Target, the large ribosomal subunit protein bL17 from a Clostridiales bacterium: MFGKRKLGKTSAQRKAMLRQQVTDFLRDGKLETTYTRAKEVQPIAEKMIGLAKKGGLANYRNALSFITDEDVAKMLFDETSKKYAERNGGYTRVTRIGVRRGDAAEMAVIELV

Starting binder, an antibody's heavy (H:) and light (L:) variable domains, each numbered sequentially from its first residue: VH: QVQLVQSGAEVKKPGSSVKVSCKASGGLISINGVSWVRQAPGQGLEWMGWIQPMLRDINYAQKFQGRVIITADESSNTAYMELNSLKSEDTAVYYCAKWSTRLLIGSVLIDTQVLDIWGQGTMVTVSS VL: DIVLTQTPLSLPVSLGDQASISCRSSQSLLHSDGNTYLHWYLQKPGQSPKLLIYKVSNRFSGVPDRFSGSGSGTDFTLKISRVEAEDLGVYFCSQLTDDDIITFGAGTKLELK

Folding the sequences together gives this model.
Amino acid sequence: MFGKRKLGKTSAQRKAMLRQQVTDFLRDGKLETTYTRAKEVQPIAEKMIGLAKKGGLANYRNALSFITDEDVAKMLFDETSKKYAERNGGYTRVTRIGVRRGDAAEMAVIELV
Amino acid sequence: QVQLVQSGAEVKKPGSSVKVSCKASGGLISINGVSWVRQAPGQGLEWMGWIQPMLRDINYAQKFQGRVIITADESSNTAYMELNSLKSEDTAVYYCAKWSTRLLIGSVLIDTQVLDIWGQGTMVTVSS
Amino acid sequence: DIVLTQTPLSLPVSLGDQASISCRSSQSLLHSDGNTYLHWYLQKPGQSPKLLIYKVSNRFSGVPDRFSGSGSGTDFTLKISRVEAEDLGVYFCSQLTDDDIITFGAGTKLELK
């Protein structure tokens, strides 16, 4: 669902942060963050894995248009995709891990399965 | 090679709506955004808005807010621009363009934020 | 919205001339990520616009080295060292900043005397 959220500068900054979080998650295989953030990262990470499973230069270039670190994109296409060759979707899991003290934000871990 | 192919020319009456399609091949609109830009006869370029489906991001130029609806169908790799309540001054060529936030240029990944591939344009004529 | 003012609006030339086109913005184009997304497009007669110069000074793929861009902040210039017939058309500058709003200059028509 596409909302008309966003005010200019805030929108660009949020998109840049999300791009970096997805890249970090794909690099590390795990990311601890708020539950809301984990649910934003999850569908994007799964789309990136889907591209890597398809392979080829066109899909690699599409992944690079989003992923901030070329080494991560290369690892995704050369190594990570092979883990999921026989799997169709469901490459990630979000697990709630309680609340954060300062602001009581619901925390979660997103991880590759 | 990425290509954007737009729907054919349309003649519309004032007060009606038009919906222009933009089908991508060789690339995925879900990952790279699509902008819509129009050009009235003899005039310059006017950005209307964009959509980036993967990031659930839609943005409209102030002038068109409330009249324009930009959507995407990822299964057909097609973006759409609908302009409502047409007036004679809406007569223009309507372009879609691939919005590329980053490009691999040579072997280097570069932040660009460019409109690097443009459709052929769709002439929309609004006349009584 | 950021206004881009191009001068001149019409630039008559002879083939082989040097040409210079100015684009001035109503405010700084420095993006929060440190980049300046000031681009130049060329629209040849009867054609769609094509990207010519990205991020102030970088020639896009296939663009001859007779094209050069420069500038910073609010003041930007496109130069053509030796105009050829294929360079005729309308040149537009464009910008994007943190508000994710694109605007174009009004265009400069490069035409034969």

Every structure and every binding outcome described here comes from a structure prediction model; none has been measured in an assay.

### Leucine in place of H:Asn32

This variant puts leucine in place of H:Asn32, in CDR-H1, and is likely to bind the target less avidly than the baseline, here the starting design. The asparagine hydrogen-bonds to the target's Ser65, while the leucine finds no lasting partner. H:Ser30 gains a hydrogen bond to target Lys47, but H:Arg102 loses one to the backbone of target Thr68. A likely reason is that leucine's hydrocarbon side chain cannot replace the lost polar contact. The baseline keeps its asparagine.

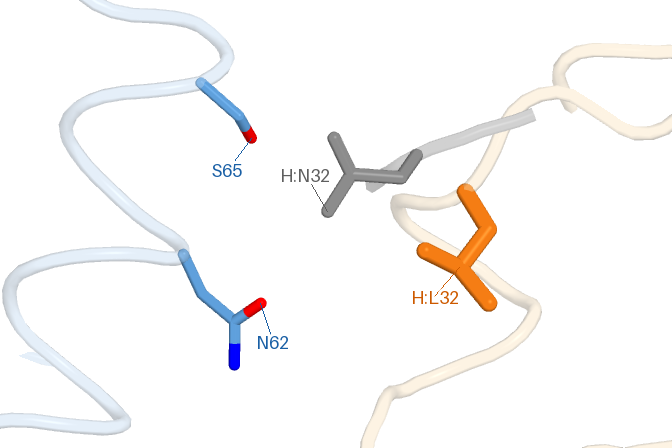
Leucine in place of H:Asn32, with target residues Asn62 and Ser65; the old side chain is gray, the new one orange and the target blue. In every panel, a dashed line is a polar contact in that particular model; the text goes by what most predictions agree on, which may be fewer bonds.

### Phenylalanine in place of H:Leu55

If you put phenylalanine in place of H:Leu55, in CDR-H2, predicted binding to the target goes up. Both side chains pack against target Lys15, Leu18 and Phe66, and the phenylalanine's backbone adds a hydrogen bond to target Arg14. There are losses elsewhere: H:Met54 gives up target Met48, and H:Arg102 leaves Thr68 and sits near the like-charged Arg19. The gain plausibly reflects the larger, aromatic surface offered to this largely greasy patch. Phenylalanine joins the baseline.

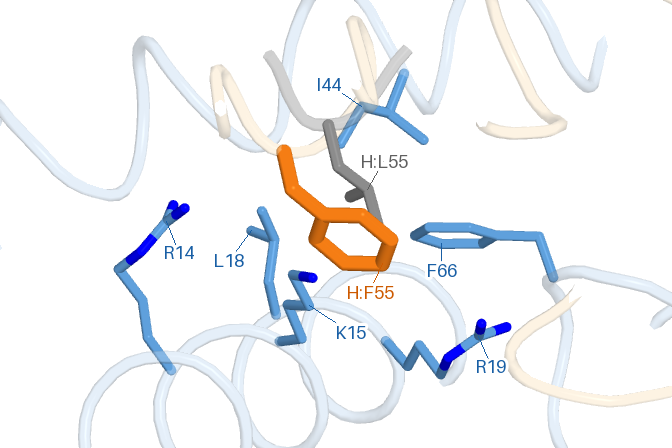
Phenylalanine in place of H:Leu55, with target residues Arg14, Lys15, Leu18, Arg19, Ile44 and Phe66.

### Valine in place of H:Leu28

Valine in place of H:Leu28, in CDR-H1, is likely neutral for binding the target, relative to the baseline. The leucine packs against the target's Leu51; the shorter valine makes only light contact with Leu51 and Asn62. Meanwhile H:Met54 regains its packing on target Met48. The position seems to contribute little, since trimming it costs nothing noticeable. The baseline retains leucine.

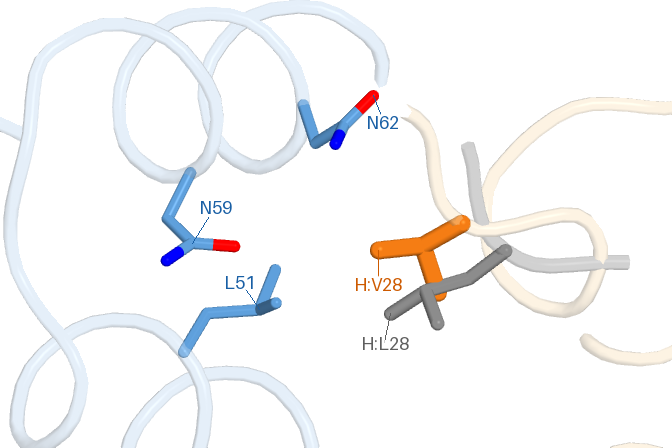
Valine in place of H:Leu28, with target residues Leu51, Asn59 and Asn62.

### Leucine in place of H:Met54 and serine in place of H:Phe55

This variant makes two neighboring replacements in CDR-H2, and is likely to bind the target far less avidly than the baseline. Before them, H:Met54 packs on target Ile44, Lys47 and Phe66, and H:Phe55 covers Lys15, Leu18 and Phe66. Afterwards the model cannot place the binder reliably, so there are no new contacts to interpret. Serine is small and polar, a poor substitute for an aromatic ring, but this variant alone cannot divide the blame. Neither replacement is kept.

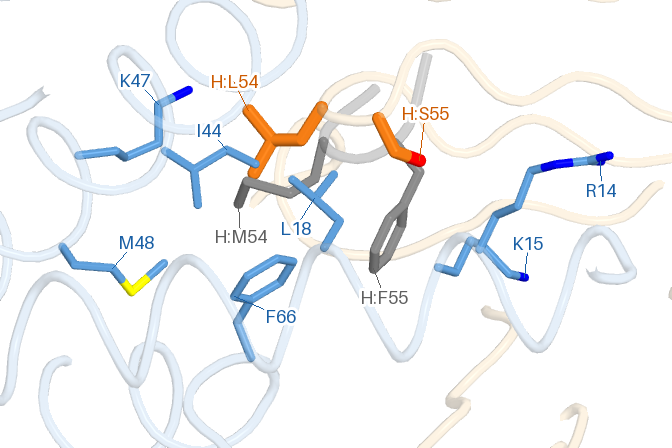
Leucine in place of H:Met54 and serine in place of H:Phe55, with target residues Arg14, Lys15, Leu18, Ile44, Lys47, Met48 and Phe66.

### Glycine in place of H:Phe55

If you put glycine in place of H:Phe55 alone, predicted binding to the target goes down steeply. The phenylalanine's packing on target Lys15, Leu18 and Phe66 has no counterpart, because glycine has no side chain beyond a hydrogen. Once more the model settles on no dependable arrangement. The inference is that this position needs bulk, and that losing it is damaging even with H:Met54 intact. Phenylalanine stays in the baseline.

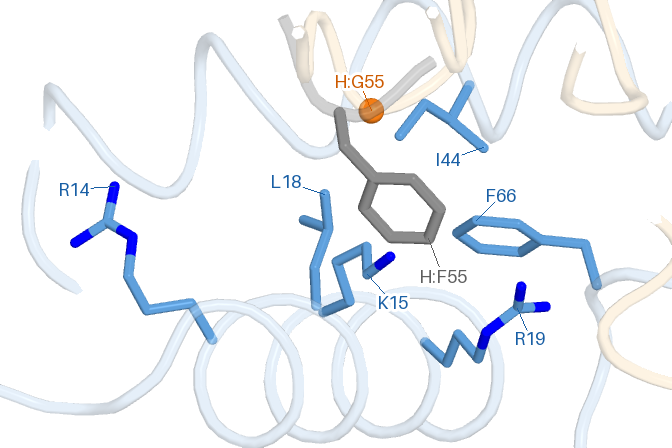
Glycine in place of H:Phe55, with target residues Arg14, Lys15, Leu18, Arg19, Ile44 and Phe66.

### Arginine in place of H:Gln52

Arginine in place of H:Gln52, in CDR-H2, is likely, relative to the baseline, strongly detrimental to binding the target. The glutamine is neutral and hydrogen-bonds to the target's Lys15. With arginine, the predicted complex is too uncertain to read contacts from. Charge offers a plausible reason: arginine brings a positive group to a spot beside a positive lysine. The baseline keeps glutamine.

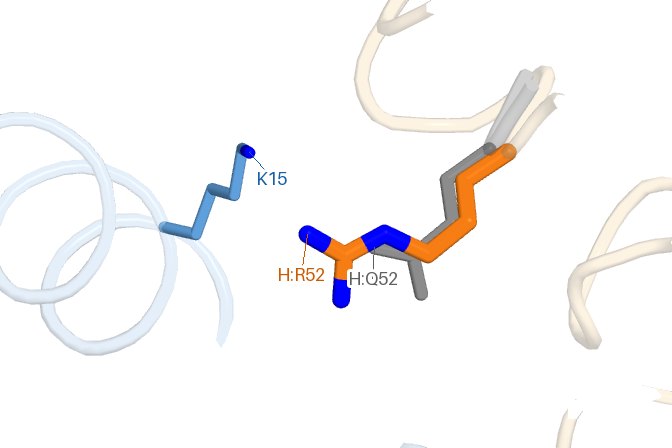
Arginine in place of H:Gln52, with target residue Lys15.

### Phenylalanine in place of L:Asp99

This variant, with phenylalanine in place of L:Asp99 in CDR-L3, is likely to bind the target less avidly than the baseline. The aspartate has no lasting contact with the target, whereas the phenylalanine packs on target Ala12. Other contacts appear too: H:Asn32 bonds to Ser65, H:Met54 reaches Met48 and H:Leu104 packs on Leu64, while H:Arg102 moves off Arg19. These changes do not explain the poorer result. Aspartate remains.

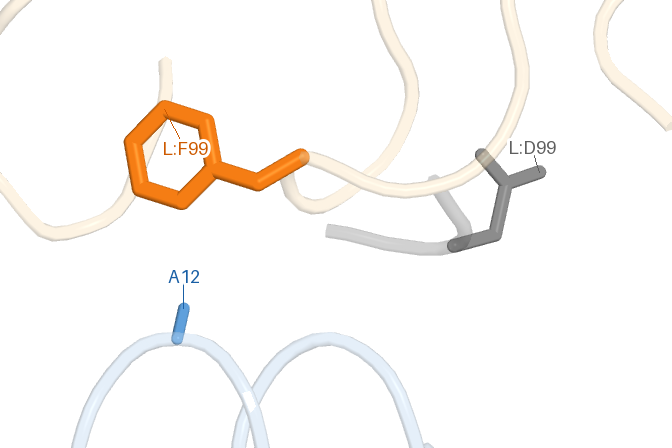
Phenylalanine in place of L:Asp99, with target residue Ala12 and the old binder laid onto the new pose.

### Tyrosine in place of H:Asp57

If you put tyrosine in place of H:Asp57, in CDR-H2, predicted binding to the target goes down. The aspartate packs on target Lys15 and forms a salt bridge with it; the tyrosine packs on Ser11 instead. L:Asp100 takes up a salt bridge with Lys15, and H:Arg102 packs on Thr68, yet neither appears to compensate. The likely cost is the negative charge, which neutral tyrosine cannot supply. The baseline keeps aspartate.

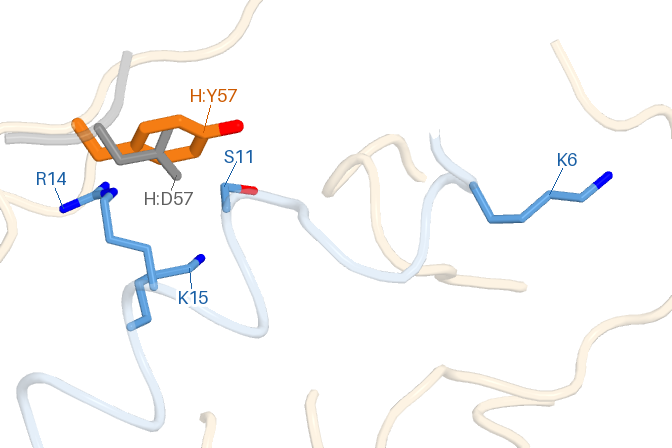
Tyrosine in place of H:Asp57, with target residues Lys6, Ser11, Arg14 and Lys15.

### Phenylalanine in place of H:Leu104 and glutamate in place of L:Asp100

These two replacements, one in CDR-H3 and one in CDR-L3, are together likely beneficial for binding the target, relative to the baseline. H:Leu104 only grazes target Arg61 and Leu64, but phenylalanine packs on both. L:Asp100 lightly touches Ser11; glutamate hydrogen-bonds to Ser11 and to the backbone of Ala12, packs on both residues, and forms a salt bridge with Lys15. H:Arg102 gains hydrogen bonds to the backbones of Leu64 and Ile67, though H:Gln52 loses its bond to Lys15. Both new side chains are larger, which may explain their fuller contacts, but the benefit cannot be assigned to either one. Both enter the baseline.

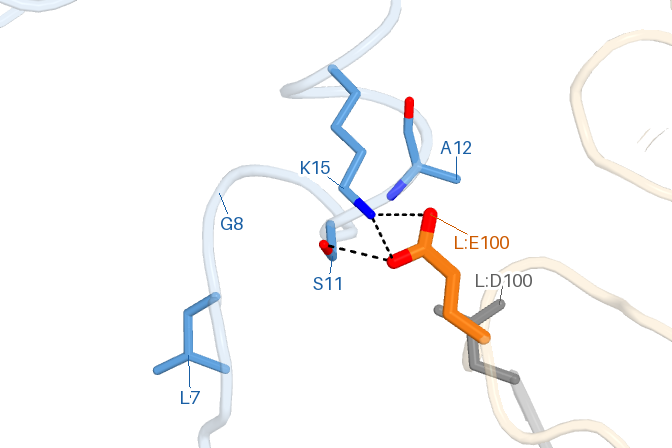
Glutamate in place of L:Asp100, with target residues Leu7, Gly8, Ser11, Ala12 and Lys15.

### Asparagine in place of H:Thr101

This variant, with asparagine in place of H:Thr101 in CDR-H3, is likely to bind the target about as well as the baseline. Both side chains make only slight contact with the target's Arg19. Exchanging one small, uncharged polar group for another plausibly changes little here. Threonine stays.

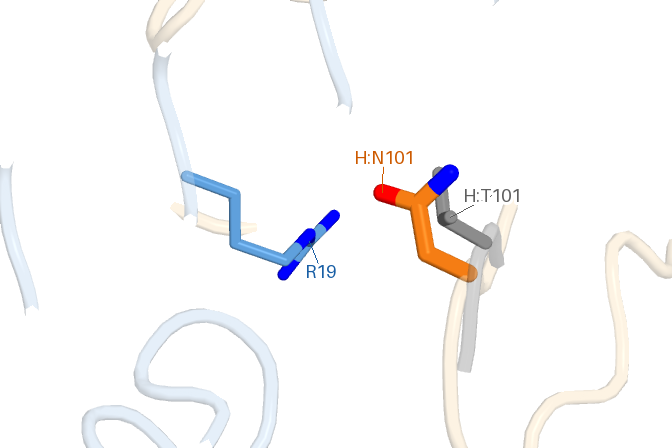
Asparagine in place of H:Thr101, with target residue Arg19.

### Tyrosine in place of H:Asn32

If you put tyrosine in place of H:Asn32, predicted binding to the target stays put. In this baseline the asparagine no longer holds target Ser65, and the tyrosine finds no lasting partner either. With no contact lost or gained, a neutral result is unsurprising. Asparagine is retained.

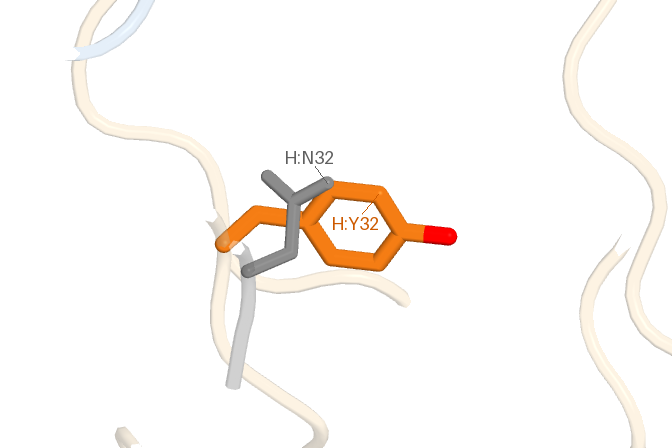
Tyrosine in place of H:Asn32, with no target residue close enough to be drawn.

### Isoleucine in place of H:Met54

Isoleucine in place of H:Met54, in CDR-H2, is likely, relative to the baseline, beneficial for binding the target. The methionine packs on target Ile44, Lys47 and Phe66; the isoleucine keeps Ile44 and Phe66 but gives up Lys47. The side chain stays hydrophobic, as its neighbors would suggest, but the contacts do not show why it improves on methionine. Isoleucine joins the baseline.

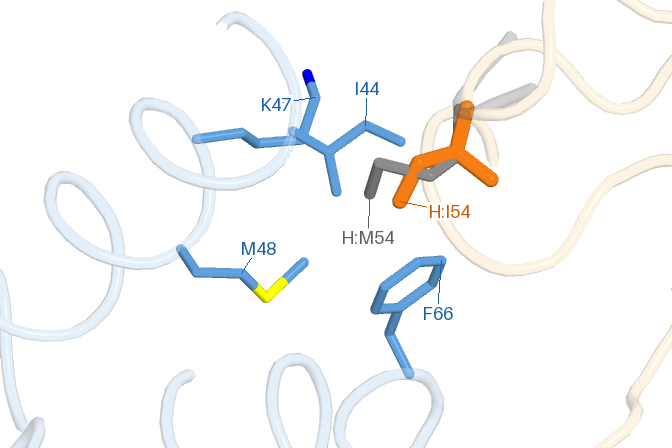
Isoleucine in place of H:Met54, with target residues Ile44, Lys47, Met48 and Phe66.

### Threonine in place of H:Ile54

This variant, with threonine in place of H:Ile54, is likely to bind the target less avidly than the baseline. Both side chains pack on target Ile44 and Phe66, so the list of partners is unchanged. What differs is polarity: threonine carries a hydroxyl group, which probably suits these hydrophobic neighbors less well. The baseline keeps isoleucine.

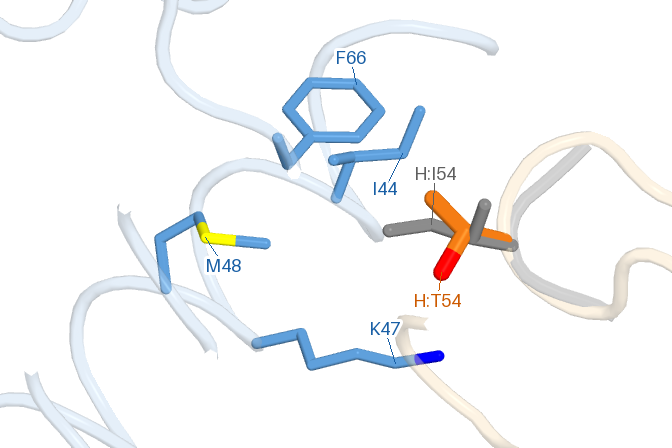
Threonine in place of H:Ile54, with target residues Ile44, Lys47, Met48 and Phe66.

### Phenylalanine in place of H:Ser107

If you put phenylalanine in place of H:Ser107, in CDR-H3, predicted binding to the target stays about level. The serine has no lasting contact with the target, and the phenylalanine only skims Arg61. Added bulk probably brings little when it finds so little surface to cover. Serine stays.

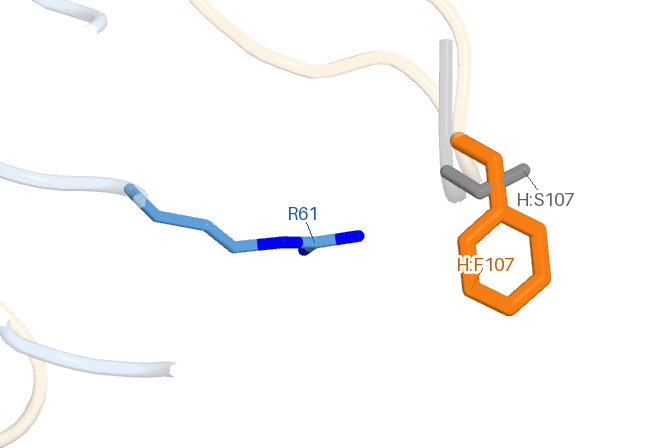
Phenylalanine in place of H:Ser107, with target residue Arg61.

### Threonine in place of H:Phe55

Threonine in place of H:Phe55 is likely, relative to the baseline, severely detrimental to binding the target. Threonine still packs on the same target residues, Lys15, Leu18 and Phe66. H:Gln52 even gains a hydrogen bond to Lys15 and H:Asp57 a salt bridge with Arg14, but H:Leu28 loses Asn62 and H:Arg102 loses Ser65. The probable reason is that threonine, smaller and not aromatic, covers the patch less fully. Phenylalanine remains.

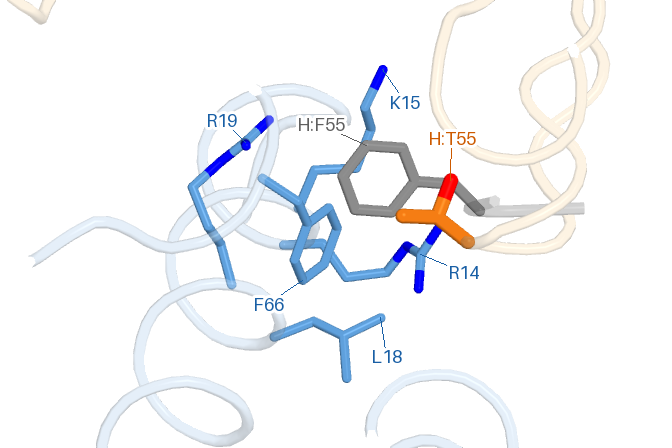
Threonine in place of H:Phe55, with target residues Arg14, Lys15, Leu18, Arg19 and Phe66.

### Histidine in place of L:Glu100

This variant, with histidine in place of L:Glu100 in CDR-L3, is likely to bind the target less avidly than the baseline. The glutamate's hydrogen bonds to Ser11 and the backbone of Ala12 disappear, as does its salt bridge with Lys15; histidine merely packs on Ala12 and Lys15. New contacts from H:Gln52, H:Ile54 and L:Asp98 do not appear to make up the difference. Histidine lacks glutamate's negative charge, the likeliest reason for the loss. Glutamate stays.

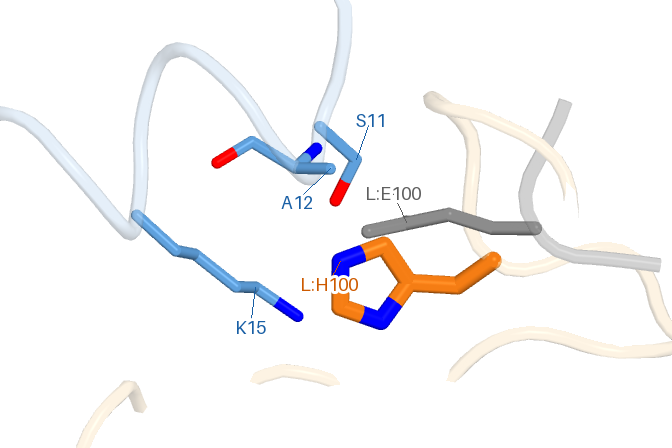
Histidine in place of L:Glu100, with target residues Ser11, Ala12 and Lys15.

### The final design

The best design carries H:Ile54, H:Phe55, H:Phe104 and L:Glu100, and is predicted to bind far better than the starting one: VH: QVQLVQSGAEVKKPGSSVKVSCKASGGLISINGVSWVRQAPGQGLEWMGWIQPIFRDINYAQKFQGRVIITADESSNTAYMELNSLKSEDTAVYYCAKWSTRLFIGSVLIDTQVLDIWGQGTMVTVSS VL: DIVLTQTPLSLPVSLGDQASISCRSSQSLLHSDGNTYLHWYLQKPGQSPKLLIYKVSNRFSGVPDRFSGSGSGTDFTLKISRVEAEDLGVYFCSQLTDDEIITFGAGTKLELK

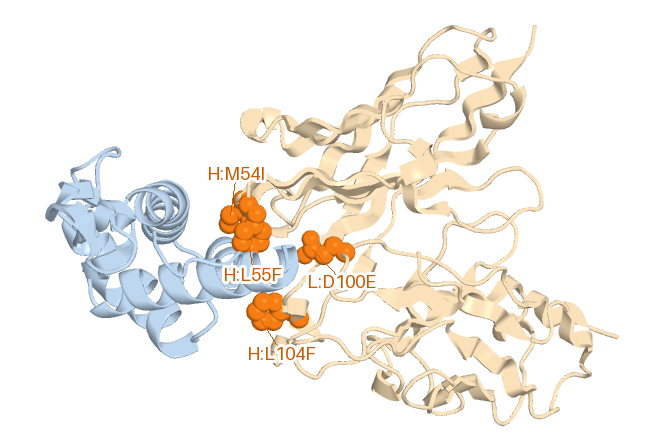
The whole final complex, with the target pale blue, the binder pale orange and the side chains that differ from the start shown as orange spheres.

### What this target wants from a binder

The predictions favor a hydrophobic CDR-H2 tip set against the target's Leu18, Ile44 and Phe66. H:55 is the most demanding position tested: phenylalanine does better than leucine, while glycine and threonine are strongly disfavored, as is serine when paired with a change at H:54. At H:54, isoleucine is favored over both methionine and threonine.

Around target Lys15, the predictions favor negative charge. Aspartate at H:57 outperforms tyrosine, and glutamate at L:100 outperforms histidine. Glutamate's advantage over aspartate there is unproven, because it arrived together with phenylalanine at H:104, whose own share is equally unsettled. Positive charge at H:52 is best avoided.

Extra contact is no guarantee: phenylalanine at L:99 gains packing yet is disfavored. Positions H:28, H:101 and H:107 tolerate the single replacements tried. H:32 accepts tyrosine in a later baseline, although leucine is disfavored in the starting design. H:Ile31, H:Glu74, H:Arg102 and H:Leu109 also touch the target in the final model, but they are never varied, so their importance remains open.